The target is an ASCH domain-containing protein from Streptomyces: MWPRVNGMRALELGTIGEMRERLNALVLAGRKTATTGLLAEYVEETEGLEFEGERLALLGNDGDCVATIEITGVELTSFGGVTWEHATAEGEGDRSLDEWRTGHRRFWEDIGTPVDEDTPLVCLRFRLSSPCAGT

The starting nanobody, numbered sequentially along its chain: QVQLVESGGGLVQAGGSLRLSCAASGFTSSNIHSAWFRRAPGKEREFVAYISASGSRTEYTDSVKGRFTISRDHAKNTVSLQMNSLRPEDTAVYYCAKWSARPREHFTYWGQGTRVTVSA

A model of the two together, with the target as the first chain:
Amino acid sequence: MWPRVNGMRALELGTIGEMRERLNALVLAGRKTATTGLLAEYVEETEGLEFEGERLALLGNDGDCVATIEITGVELTSFGGVTWEHATAEGEGDRSLDEWRTGHRRFWEDIGTPVDEDTPLVCLRFRLSSPCAGT
Amino acid sequence: QVQLVESGGGLVQAGGSLRLSCAASGFTSSNIHSAWFRRAPGKEREFVAYISASGSRTEYTDSVKGRFTISRDHAKNTVSLQMNSLRPEDTAVYYCAKWSARPREHFTYWGQGTRVTVSA
Repeated sequence: MWPRVNGMRALELGTIGEMRERLNALVLAGRKTATTGLLAEYVEETEGLEFEGERLALLGNDGDCVATIEITGVELTSFGGVTWEHATAEGEGDRSLDEWRTGHRRFWEDIGTPVDEDTPLVCLRFRLSSPCAGT
Repeated sequence: QVQLVESGGGLVQAGGSLRLSCAASGFTSSNIHSAWFRRAPGKEREFVAYISASGSRTEYTDSVKGRFTISRDHAKNTVSLQMNSLRPEDTAVYYCAKWSARPREHFTYWGQGTRVTVSA
């Protein structure tokens, strides 16, 4: 079961350090409105897929909530099936779908979860919601 | 246009077996990935099993490994879930999900679900 912060499931972008700070900053600026996870990550989550209207706690490097996001869409796809619309919504500066794929293939390889064209993914859409107010 | 029809649900005693089927129509591509999800009371869609369009890759949630088998019949455009050694905690509505592997198509189709009830 994934972490919970303030009663919400956690969203942990990238790896701890500079990558997480950069991706979180994109969310806070309203430029990142999508993220992509592996379906295999859901074998550990007993609450199932995210759902529209669900609020998630975006975590910083220290595990603290830095923002609340609200899920606006949940789609299943494969690595080979990711659309340009989704890749641009991720807001990470990719100039093409090939660039998105190259970067994400490298990321998943670097963390020990390599992918191929058939690897199932969960594509989440979201919007920045409220700050993480002190409970 | 696209329609997914699940079948094979029902009432079964613990330790029993059921075979769920998902028939698809309206797809124009044979390159379709499939999964089974389930929704127990008070929960969202929990991943159960996945099979790639080619059939070469399968994945299962831990609680069903060794008991459930996903398979496909490419010629009939169907996917099945063989469920053995059923337990009361497997009680749920089971949903078939399918999506295309094409890069320019991004869609997920869901069936209406078939109920599985496992009695103690």

All binding outcomes here are judged from predicted structures, so both are computed rather than measured.

## Candidate 1: A101S

In the binder's CDR3, A101 grazes target S78, G80 and G81. What does adding a hydroxyl with A101S do?

Prediction: The candidate ranks better and becomes the baseline. Serine keeps the same light contacts, while binder S52 loses touch with target D118. These contacts do not explain the gain.

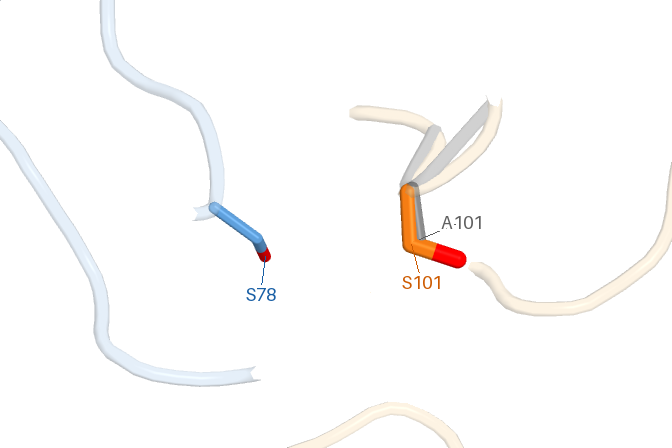
A101S near target S78, with the old side chain gray, the new one orange and the target blue. In every panel, a dashed line is a polar contact in that particular model; only those that persist from model to model count as bonds in the text.

## Candidate 2: R104N

CDR3 residue R104 brushes target T83. How does R104N, shorter and uncharged, compare?

Prediction: It is predicted to bind better, and the mutation is kept. N104 has no lasting target contact. Since this target surface is rich in acidic residues, simple charge attraction does not account for the result either.

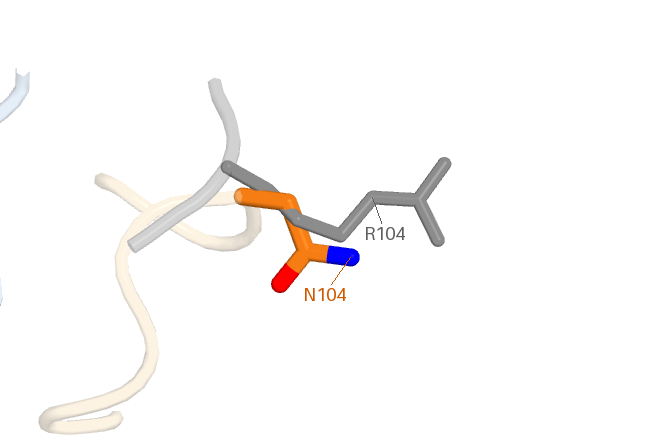
R104N, with no target residue near enough to draw.

## Candidate 3: H33F

H33 in CDR1 hydrogen-bonds to target S78 and rests against D118. What happens when H33F puts a nonpolar ring there?

Prediction: The modelled interaction gets much weaker, so H33 stays. Phenylalanine touches both target residues but cannot hydrogen-bond to S78, and binder W99 loses its bond to S78 too. Those losses may be costly in this baseline.

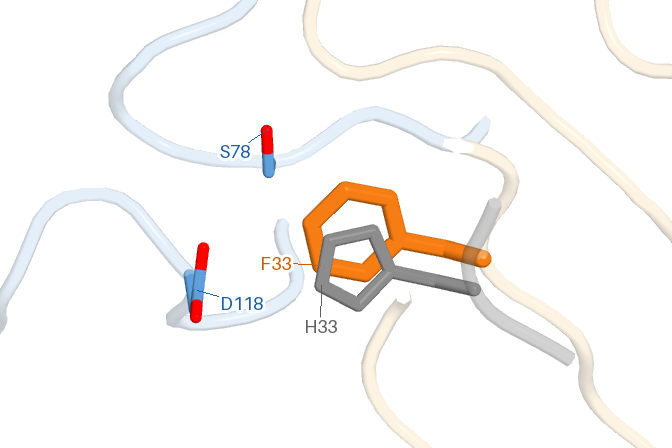
H33F beside target S78 and D118.

## Candidate 4: S52N

S52 in CDR2 now makes no consistent contact with the target. Does the longer amide of S52N change anything?

Prediction: The ranking hardly moves, and the baseline keeps serine. N52 only skims target D118, probably too lightly to matter.

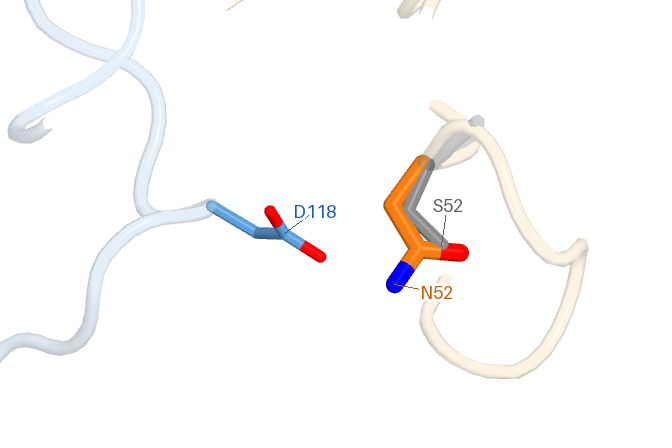
S52N beside target D118.

## Candidate 5: S101A

In the current baseline, binder S101 forms a backbone-to-backbone hydrogen bond with target G81. What follows if S101A restores alanine?

Prediction: This candidate ranks far worse, and S101 remains. Alanine lies loosely near target S78, G80, G81 and D118, without the backbone bond. Serine is favored in both comparisons, perhaps because it supports a loop shape that can meet G81.

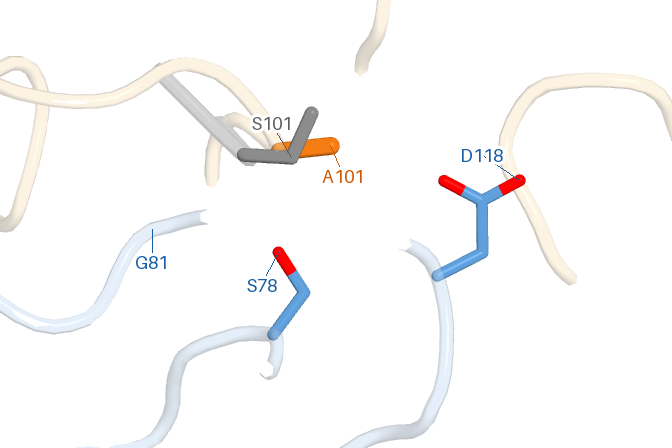
S101A with target S78, G81 and D118.

## Candidate 6: W99L

W99 in CDR3 lies against target strand residues L76 and T77 and hydrogen-bonds to S78. How does the smaller, still hydrophobic side chain of W99L fare?

Prediction: It is predicted to bind far worse, so tryptophan stays. The variant cannot be placed reliably on the target, leaving its contacts unknown. Leucine lacks both the broad ring and its NH donor, either of which may be needed here.

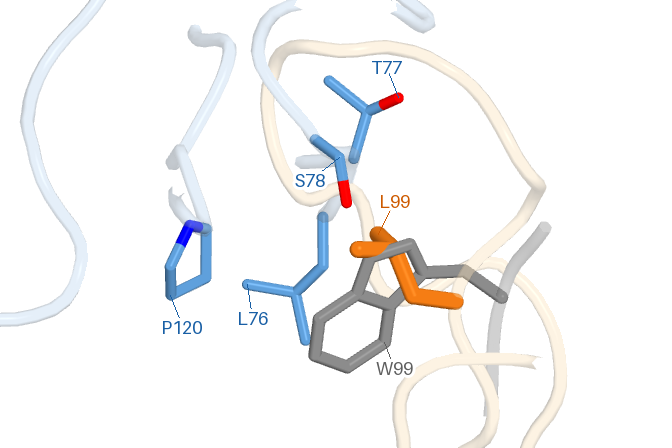
W99L laid onto the baseline's pose, with target L76, T77, S78 and P120.

## Candidate 7: F107W

CDR3 residue F107 makes glancing contact with target E75. What comes of enlarging its ring with F107W?

Prediction: The modelled interaction is about as strong as before, and F107 is retained. Tryptophan sits more fully against E75, but a ring beside a carboxylate may offer little.

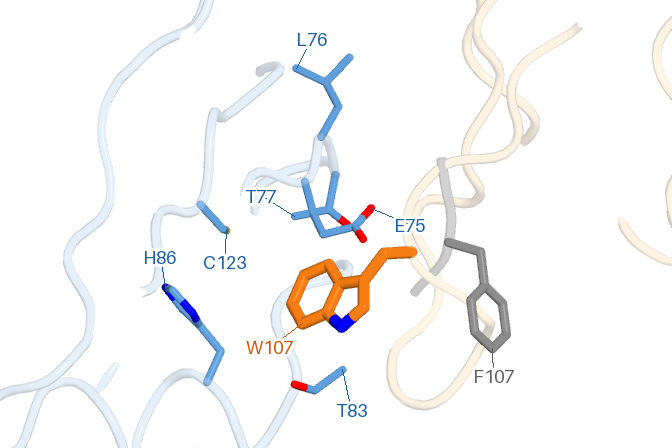
F107W with nearby target residues, including E75, L76 and T77.

## Candidate 8: Y50V

Y50 in CDR2 hydrogen-bonds to the backbone of target D118 and leans on P120. What is the effect of a compact, branched side chain, Y50V?

Prediction: The design ranks far worse, leaving the baseline unchanged. Valine contacts target L39 and P120 but makes no backbone bond, and binder H33 and W99 lose their bonds to target S78. New contacts, from binder F47 to target Y42 and binder S52 to target D118, do not compensate. Tyrosine's reach and hydroxyl probably help seat the binder.

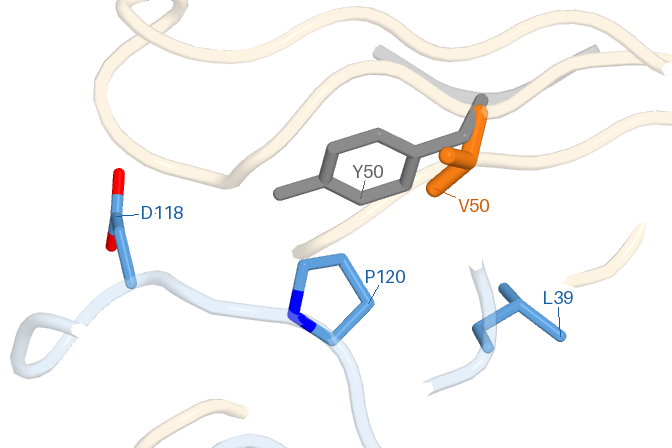
Y50V among target L39, D118 and P120.

## Candidate 9: R102D

R102 in CDR3 just reaches target G81. What does reversing its charge with R102D do?

Prediction: The modelled interaction gets stronger, and D102 joins S101 and N104 in the baseline. Aspartate has no persistent target contact, so the effect may be indirect, perhaps through the loop's conformation.

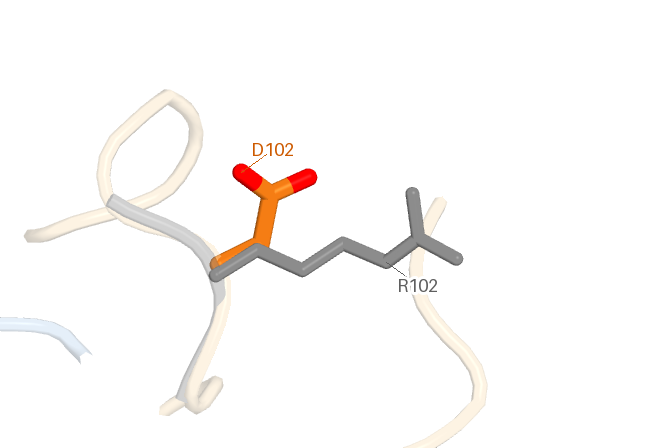
R102D, with no target residue within drawing range.

## Candidate 10: H33F

With D102 in place, binder H33 still bonds to target S78 and touches D118. How does H33F fare in this setting?

Prediction: It ranks about level with the baseline and is not adopted. F33 again contacts S78 and D118, and the bonds from binder positions 33 and 99 to S78 again disappear. Those bonds therefore cannot be the whole reason for the earlier drop. The mutation's cost seems to depend on the surrounding sequence.

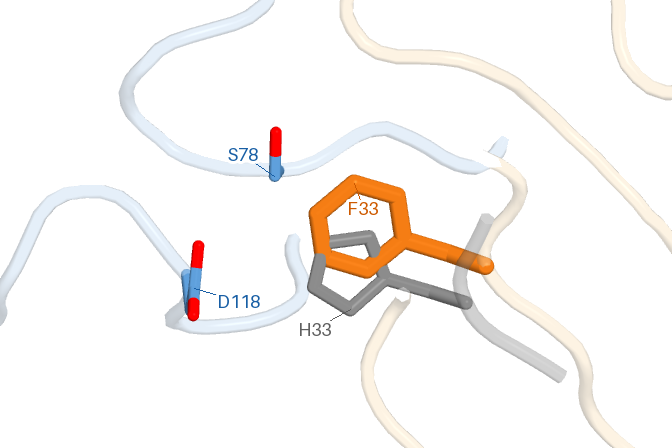
H33F with target S78 and D118.

## Candidate 11: A53P

A53 in CDR2 has no regular partner on the target. What if A53P restricts the backbone there?

Prediction: Expected binding is essentially unchanged, and alanine stays. Proline brushes target D118. Binder H33 and W99 lose their hydrogen bonds to target S78, though H33 still rests against it, which again suggests these bonds are dispensable in this baseline.

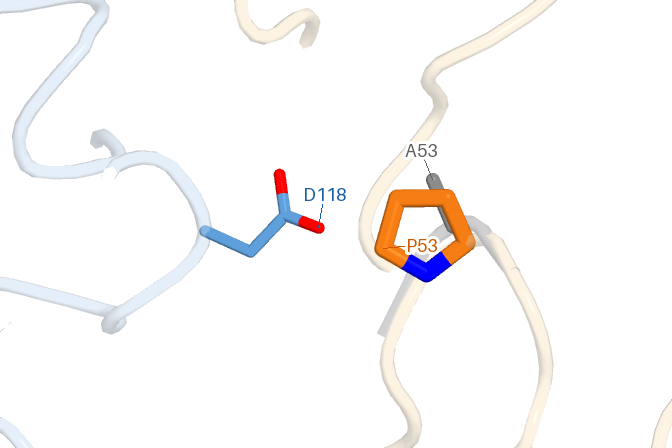
A53P near target D118.

## Candidate 12: T108Y

T108 in CDR3 hydrogen-bonds to target E75 through both backbone and side chain. It also nestles against target L76 and bonds to its backbone. How does T108Y, which carries a hydroxyl on a ring, compare?

Prediction: It is predicted to bind much worse, so threonine remains. Tyrosine touches E75 and L76 without any of those bonds, and a new bond from binder H106 to E75 does not make up the loss. Its hydroxyl probably sits too far out to meet the strand.

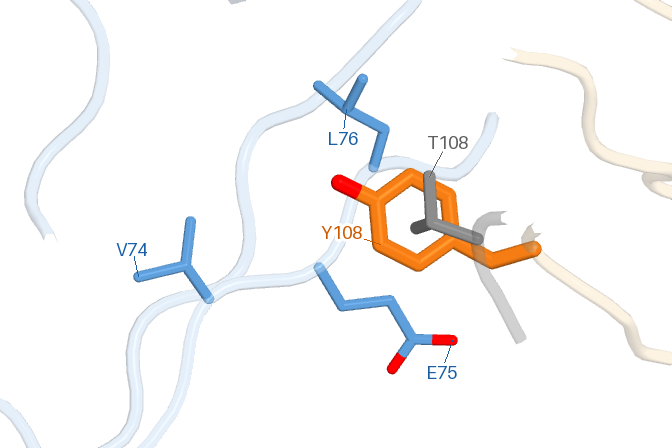
T108Y alongside target V74, E75 and L76.

## Candidate 13: Y50E

Binder Y50 still meets target P120 and bonds to the backbone of D118. What does a flexible, charged replacement, Y50E, bring?

Prediction: A far weaker modelled interaction results, and Y50 is kept. Like valine, glutamate contacts target L39 and P120 but lacks the backbone bond. Binder R57 loses its bond to target T119, while binder H33 and S101 gain contacts with target S78. Both replacements remove the ring and hydroxyl, the likeliest shared cause.

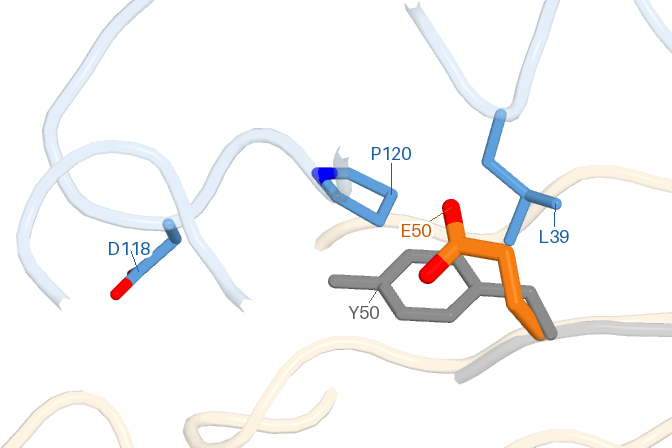
Y50E among target L39, D118 and P120.

## Candidate 14: P103L

P103 in CDR3 sits against target T83. What happens when P103L frees the backbone and adds bulk?

Prediction: The candidate ranks much the same, so proline stays. Leucine contacts target G81 instead, apparently an even exchange.

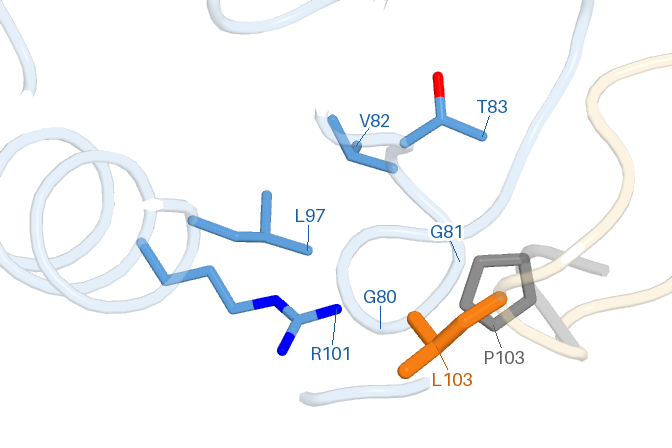
P103L with nearby target residues, including G80, G81, V82 and T83.

## Candidate 15: S52N

Binder S52 still lacks a stable target contact. What does S52N do in the baseline that carries D102?

Prediction: This time it is predicted to bind better and is adopted. N52 rests against target D118 and hydrogen-bonds to it, where earlier it only skimmed that residue. The bond plausibly explains the gain, though the contacts do not show how D102 might enable it.

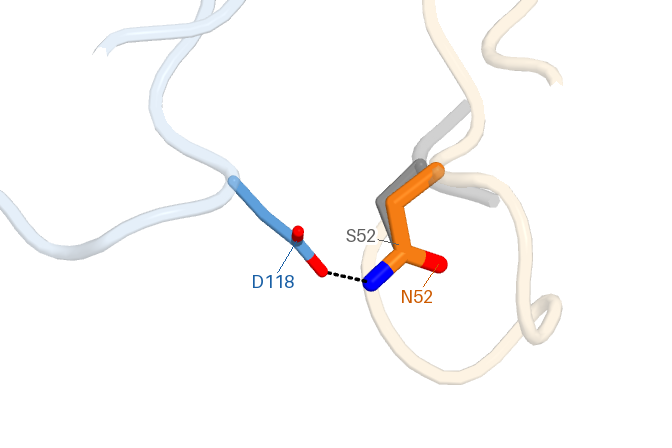
S52N next to target D118.

## The resulting design and the target's preferences

The best design carries S52N, A101S, R102D and R104N. It ranks far better than the start, and its interface is predicted with confidence.

Final sequence: QVQLVESGGGLVQAGGSLRLSCAASGFTSSNIHSAWFRRAPGKEREFVAYINASGSRTEYTDSVKGRFTISRDHAKNTVSLQMNSLRPEDTAVYYCAKWSSDPNEHFTYWGQGTRVTVSA

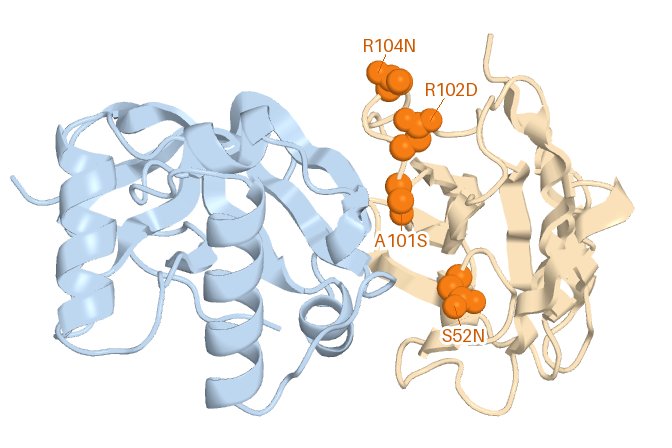
The final complex, with the target pale blue, the binder pale orange and side chains that differ from the start as orange spheres.

The predictions favor a binder that grips the target strand from E75 to S78 with a broad tryptophan at 99 and a short, hydrogen-bonding threonine at 108. Around target D118 and P120, they favor tyrosine at binder position 50 and, alongside D102, asparagine at 52. Histidine is the safer choice at 33, although phenylalanine is tolerated in one setting. In CDR3, serine is preferred to alanine at 101, and aspartate at 102 and asparagine at 104 outrank arginine despite making no steady contact.

The binder's framework aromatics cover hydrophobic target residues: F37 and W110 meet L49 and L76, while F47 meets L39 and V43. Binder R45 pairs its backbone with target L49, and binder R57 forms a salt bridge with target D116. No candidate varies these positions, so their importance is inferred from contacts alone.

The predictions argue against shrinking W99 to leucine, enlarging T108 to tyrosine, or trading Y50 for valine or glutamate. Extra bulk at 103 or 107 brings no evident benefit. Overall, they favor keeping the aromatic contacts and pairing them with polar side chains of a suitable length to reach their hydrogen-bond partners.